# Recognizing a Helical Face of a Bacteriocin

A surface rich in leucine, isoleucine and valine offers few hydrogen bonds to steer a partner, so recognition must rely heavily on shape. The helices of a bacteriocin from *Commensalibacter intestini* pose this problem to an 80-residue minibinder. Every structure and outcome here is a computational prediction, not a laboratory measurement.

Target sequence: MRNLLQNEVEEISGGSAATVFGNLGATIGNVVNQSFQRTYGYAPAQSAVGPATELGTGIGTIIDSITNPKLIPTAVNDMIQGISDIVGVSKANSALVASK

Starting binder: LSSSKKSKEKKRRKLKRIAKKLVNMFFDLFRIQANNNDFAFADDDDGDGDDDDDRHDRRNRRIERIKKEMKDNAKELKKL

Backbone model:
């Protein structure tokens, strides 16, 4: 998915982009966990849902900041935290796989 | 005031450009993570040292590129 669907974005953005992308992040995090389970037959050591939600929320907050620039520091912090947590999940899950 | 408005418009355009890049990187990052055959370094028999054709090296390069691009965009956001 390279472009957002115009109608779906407008309907969802009746709230905030932080909420929309946070929800997308949670959904994608679940897909990531399910893909791990299908590949290895056991649960990941750490869930991707939290970090993907954080990163999605941060990106959505950057979009919200186009009309509210005061949100920029919050958006950057959320994005950086999400990236750091994704790296941690990847490392934990890779260590689990290696331990087998 | 006119100069201030021009500066705010420039920041808005840059912010929109950065937001678009970050959305694309977000989806690319999770496409890598959700791919059934890319999720683990399951190719321990690639050896180490001379063999560099492997999924984990390619996956690591893509992840590092995305991480670097996100960090670069974070630096640009701080300048706004």
């Amino acid at each position: 998915m390279r472009n957002l669907l115009q109608n779906e974005v407008e309907e969802i953005s009746g709230g905030s982009a932080a909420t929309v992308f946070g929800n997308l992040g949670a959904t994608i995090g679940n897909v990531v966990n399910q893909s791990f389970q299908r590949t290895y037959g056991y649960a990941p050591a750490q869930s991707a849902v939290g970090p993907a939600t954080e990163l999605g929320t941060g990106i959505g907050t950057i979009i919200d900041s186009i009309t509210n620039p005061k949100l920029i520091p919050t958006a950057v912090n959320d994005m950086i935290q999400g990236i750091s947590d994704i790296v941690g999940v990847s490392k934990a899950n890779s260590a689990l796989v290696a331990s087998k | 005031l006119s100069s201030s408005k021009k500066s705010k418009e420039k920041k808005r355009r840059k912010l929109k450009r950065i937001a678009k890049k970050l959305v694309n990187m977000f989806f690319d990052l999770f496409r890598i993570q959700a791919n059934n055959n890319d999720f683990a370094f399951a190719d321990d028999d690639d050896g180490d040292g001379d063999d560099d054709d492997d999924r984990h090296d390619r996956r690591n390069r893509r992840i590092e590129r995305i991480k670097k691009e996100m960090k670069d965009n974070a630096k640009e956001l701080k300048k706004l």

Each variant makes one replacement in the template, the best design so far.

## 1. His56→Leu

Carrying His56→Leu, the binder is predicted to bind about as strongly as the template. Neither side chain, in the binder's third helix, holds a steady target contact in this comparison, so the added hydrophobicity apparently finds no partner. The template stands.

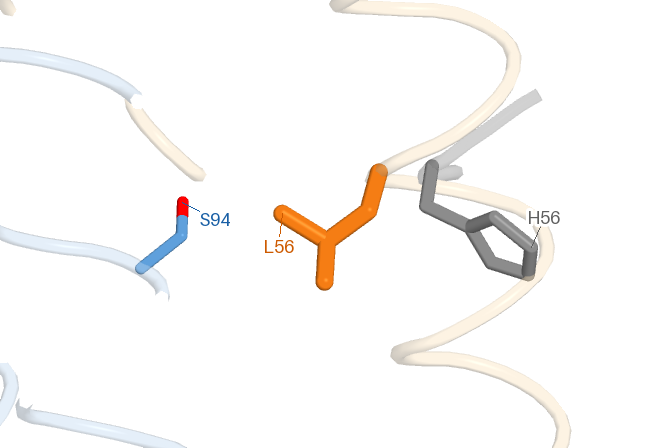
His56→Leu near target Ser94, with the old side chain gray, the new one orange and the target blue. Dashes in these pictures mark polar contacts in a single prediction; a bond that most other predictions lack is treated as absent in the text.

## 2. Gln33→Leu

Set against the template, the Gln33→Leu variant shows far superior predicted binding. Glutamine, in the first helix, rests against the target's Val32; leucine keeps that contact and adds Ile86. A hydrocarbon probably suits these aliphatic neighbors better than an amide, which is costly to remove from water. Binder Phe26 and Phe27 also gain contact with target Leu24. This variant becomes the template.

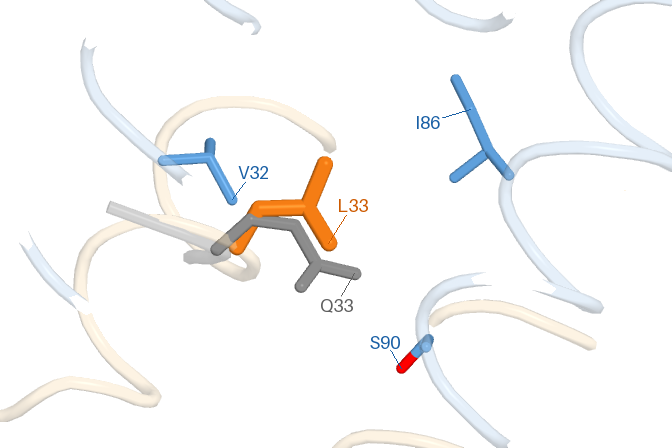
Gln33→Leu with target Val32, Ile86 and Ser90.

## 3. Leu15→Phe

Leu15→Phe reads as a probable loss in predicted affinity. Leucine, in the first helix, meets the target's Ser65 and Ile66, and phenylalanine extends to Ile62 and Ile72 as well. However, binder Phe26 loses target Leu24, and binder Leu77 loses Val76. The ring may fit only by unsettling other packing, and leucine stays.

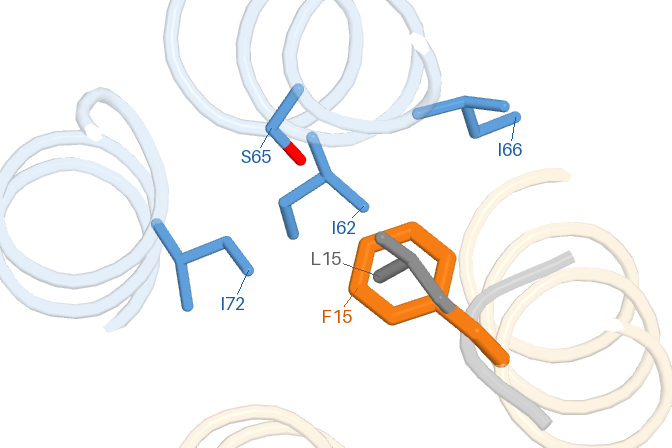
Leu15→Phe with target Ile62, Ser65, Ile66 and Ile72.

## 4. Leu77→Val

Leu77→Val yields a binder expected to grip the target less firmly than the template does. From the third helix, leucine touches the target's Ile62 and Val76; valine keeps Val76 but trades Ile62 for Ile72. Its shorter reach and lower helix propensity could both contribute. Leucine is retained.

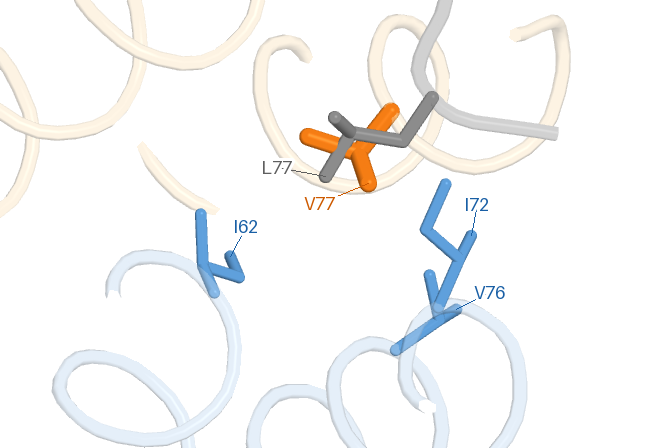
Leu77→Val with target Ile62, Ile72 and Val76.

## 5. Ala74→Pro

The binder bearing Ala74→Pro is modelled as engaging the target far less tightly than the template. Alanine lies against the target's Ile80, whereas proline meets Val76 and Met79. Proline cannot donate a backbone hydrogen bond and likely distorts the third helix. The replacement is discarded.

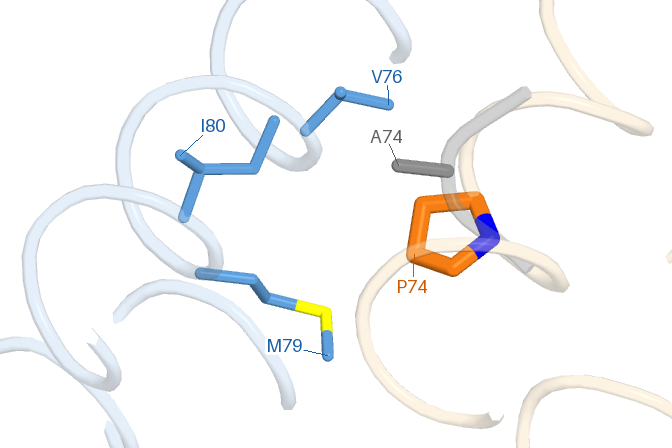
Ala74→Pro with target Val76, Met79 and Ile80.

## 6. Glu64→Trp

Carrying Glu64→Trp, the binder forms a weaker predicted interaction than the template. Glutamate, in the third helix, makes a salt bridge with the target's Lys91, while tryptophan finds no lasting partner. Giving up a charge pair with nothing in return plausibly explains the loss. Glutamate stays.

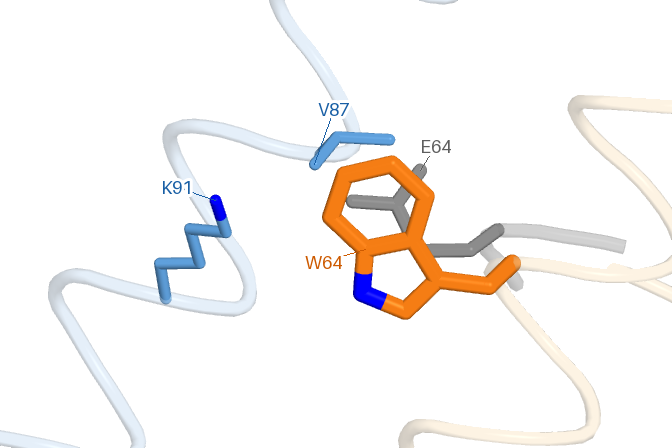
Glu64→Trp with target Val87 and Lys91.

## 7. Lys67→Phe

Beside the template, the Lys67→Phe variant is computed to bind less well. Lysine, also in the third helix, lies along the target's Ile83, Ser84 and Val87, a reminder that much of its side chain is hydrocarbon. Phenylalanine exchanges Ser84 for Ile86, which binder Leu29 and Leu33 both cease to touch. The ring appears to displace existing packing, and lysine is kept.

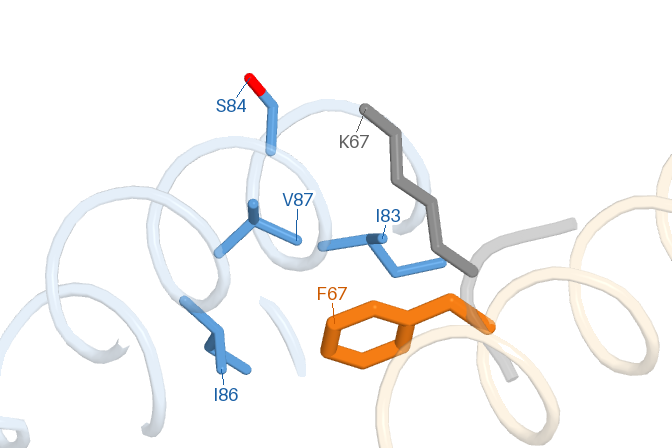
Lys67→Phe with target Ile83, Ser84, Ile86 and Val87.

## 8. Leu22→Ala

For Leu22→Ala, the prediction is a large loss in affinity. Leucine projects from the first helix onto the target's Ile62 and Met79; alanine reaches only Ile59. A methyl group probably leaves this hydrophobic space underfilled. The template is unchanged.

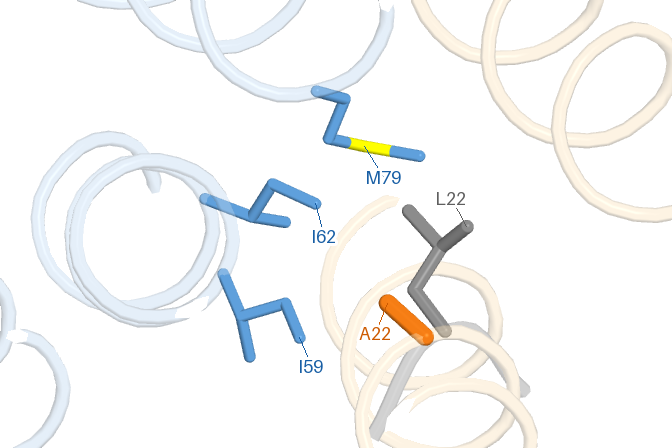
Leu22→Ala with target Ile59, Ile62 and Met79.

## 9. Phe30→Ala

Phe30→Ala yields a binder predicted to grip more firmly than the template. In the first helix, phenylalanine and alanine both touch the target's Ile28, so the ring is unnecessary for that contact. Removing it may relieve crowding, although the contacts themselves do not explain the gain. This variant, carrying Leu33 and Ala30, becomes the template.

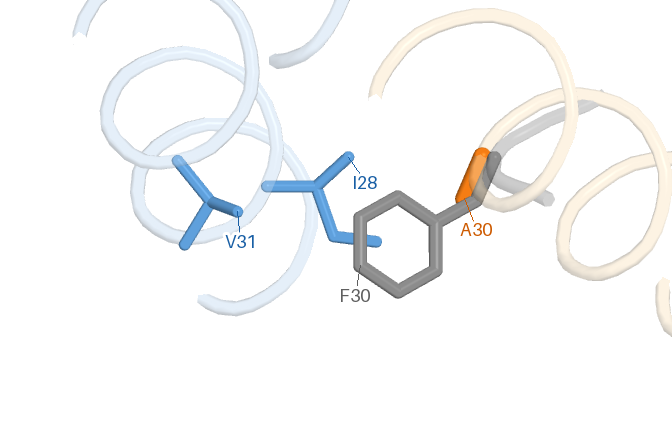
Phe30→Ala with target Ile28 and Val31.

## 10. Lys75→Leu

The binder bearing Lys75→Leu is expected to engage the target far less tightly than the template. Lysine, in the third helix, has no steady partner on the target. Leucine finds Ile80, but the binder shifts position, and its Leu22 loses target Ile59 and Ile62. The new hydrophobic contact may favor a poorer overall arrangement. Lysine stays.

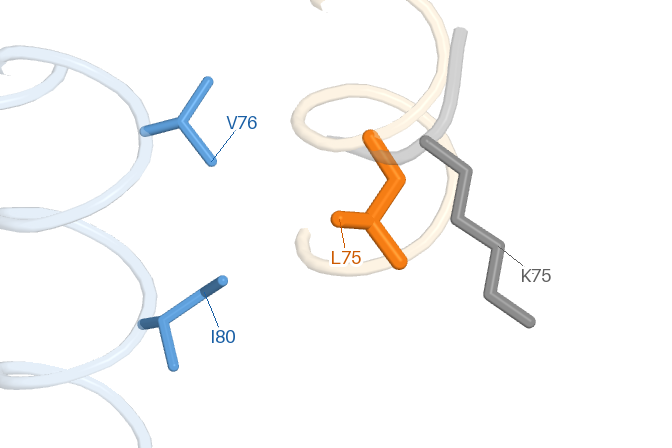
Lys75→Leu with target Val76 and Ile80.

## 11. Arg12→Val

Carrying Arg12→Val, the binder roughly matches the template in predicted strength. Arginine, early in the first helix, leans on the target's Ile66, which valine only grazes. This contact seems to contribute little, and the template stands.

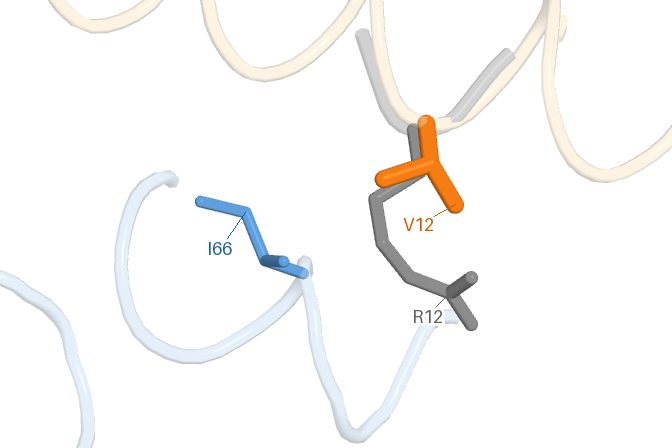
Arg12→Val with target Ile66.

## 12. Ala34→Ile

Set against the template, the Ala34→Ile variant is practically indistinguishable in computed binding. Both residues, late in the first helix, hydrogen-bond through the backbone to the target's Ser35, an interaction that needs no particular side chain. Isoleucine adds contact with Val31 to no evident benefit, so alanine is kept.

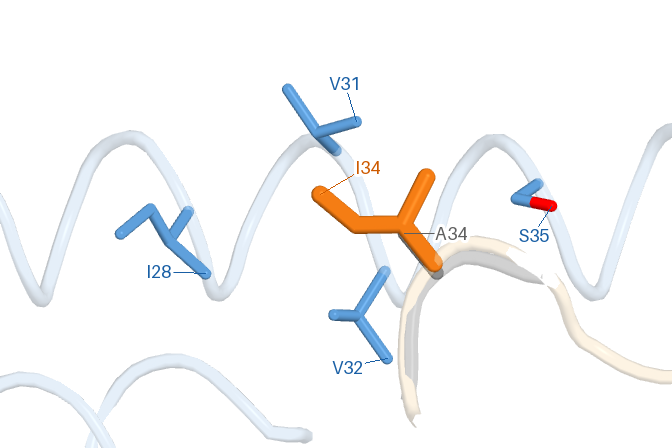
Ala34→Ile with target Ile28, Val31, Val32 and Ser35.

## 13. Leu22→Ile

Leu22→Ile probably makes no real difference to predicted affinity. In the current template, leucine meets the target's Ile59, Ile62 and Met79, and so does its isomer. Taken with the alanine variant, this suggests that hydrophobic volume matters here more than branching. Leucine is retained.

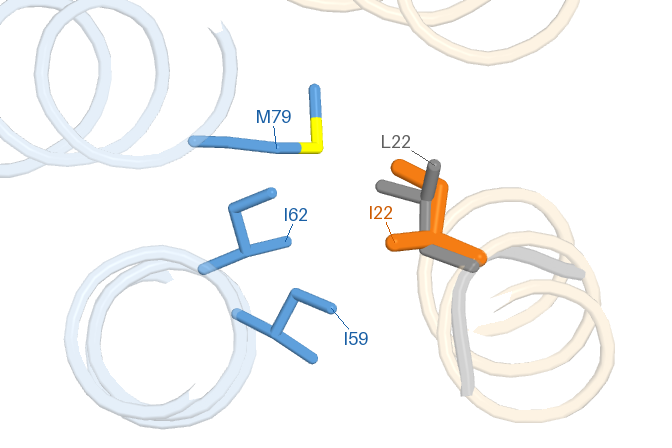
Leu22→Ile with target Ile59, Ile62 and Met79.

## 14. Asn36→Pro

Asn36→Pro yields a binder modelled as gripping about as firmly as the template. Asparagine, in the loop after the first helix, hydrogen-bonds to the target's Ser35 and touches Thr39 and Tyr40; proline keeps only Thr39. The lost contacts appear dispensable, and a loop generally accepts proline more readily than a helix. The template stands.

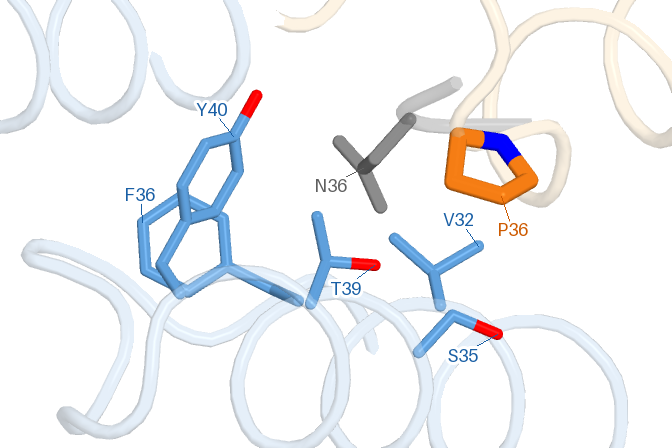
Asn36→Pro with target Val32, Ser35, Phe36, Thr39 and Tyr40.

## 15. Phe26→Gln

The binder bearing Phe26→Gln is predicted to engage the target far less tightly than the template. From the first helix, phenylalanine spans the target's Phe21, Leu24, Ile28, Leu55, Gly56 and Ile59. Glutamine retains only Leu55 and Ile59. The broad ring probably fills a nonpolar hollow that a slender, polar side chain cannot. Phenylalanine stays.

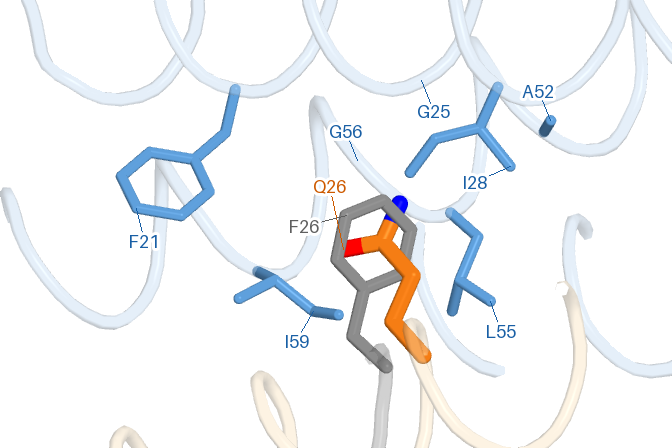
Phe26→Gln with target Phe21, Gly25, Ile28, Ala52, Leu55, Gly56 and Ile59.

## 16. Leu15→Tyr

Carrying Leu15→Tyr, the binder forms a weaker computed interaction than the template. Tyrosine keeps leucine's contact with the target's Ile66, hydrogen-bonds to Ser65 and adds Ile62 and Ile72. Meanwhile, binder Leu22 loses target Ile59, and binder Ala74 moves from Ile80 to Val76. As with phenylalanine, aromatic bulk seems to disturb packing elsewhere. Leucine is kept.

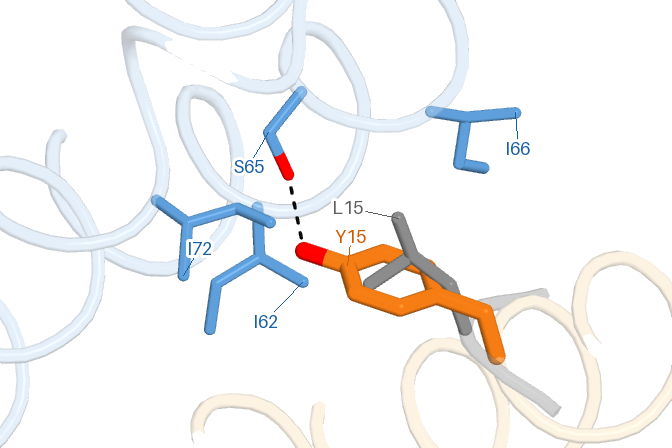
Leu15→Tyr with target Ile62, Ser65, Ile66 and Ile72.

## 17. Asn36→Leu

Compared with the template, the Asn36→Leu variant shows about the same predicted binding. Leucine gives up asparagine's contacts with the target's Ser35, Thr39 and Tyr40 and forms no stable ones of its own. As the proline variant also suggests, this loop position carries little weight. Asparagine stays.

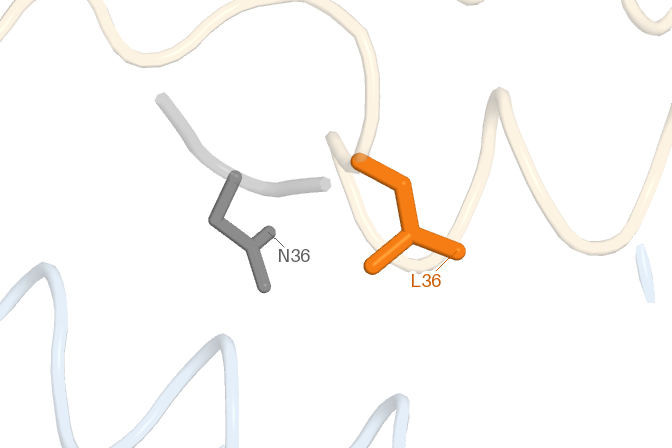
Asn36→Leu, with the old binder laid onto the new pose and no target residue close enough to draw.

## What the target asks of a binder

The best design is variant 9, which combines Gln33→Leu with Phe30→Ala. It is predicted to bind far better than the starting binder, and its interface is modelled with confidence.

Final binder: LSSSKKSKEKKRRKLKRIAKKLVNMFFDLARILANNNDFAFADDDDGDGDDDDDRHDRRNRRIERIKKEMKDNAKELKKL

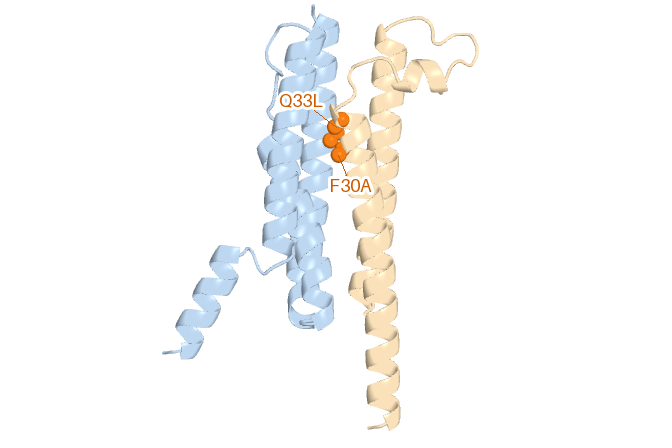
The final complex, with the target pale blue, the binder pale orange and the side chains that differ from the start as orange spheres.

The predictions favor hydrophobic side chains matched in size to their surroundings. On the binder's first helix, that means phenylalanine at 26, in the hollow around target Phe21, Ile28 and Leu55; leucine or isoleucine at 22, against Ile59, Ile62 and Met79; and leucine at 33, between Val32 and Ile86. Alanine is preferred to phenylalanine at 30, and leucine to either aromatic residue tried at 15.

On the third helix, they favor keeping Leu77 within reach of target Ile62, Ala74 against Ile80, Lys67 along Ile83 and Val87, and Glu64 paired with Lys91. Binder positions 12, 34 and 36 tolerate the replacements tried, as does 56, although it was tested only in the starting design and its histidine contacts the target in the final one.

The predictions disfavor stripping hydrophobic bulk from 22 or 26, shortening 77, placing proline at 74, and exchanging the charged residues at 64, 67 and 75 for hydrophobic ones. On this surface, a new contact is of little use if established packing is lost in making it.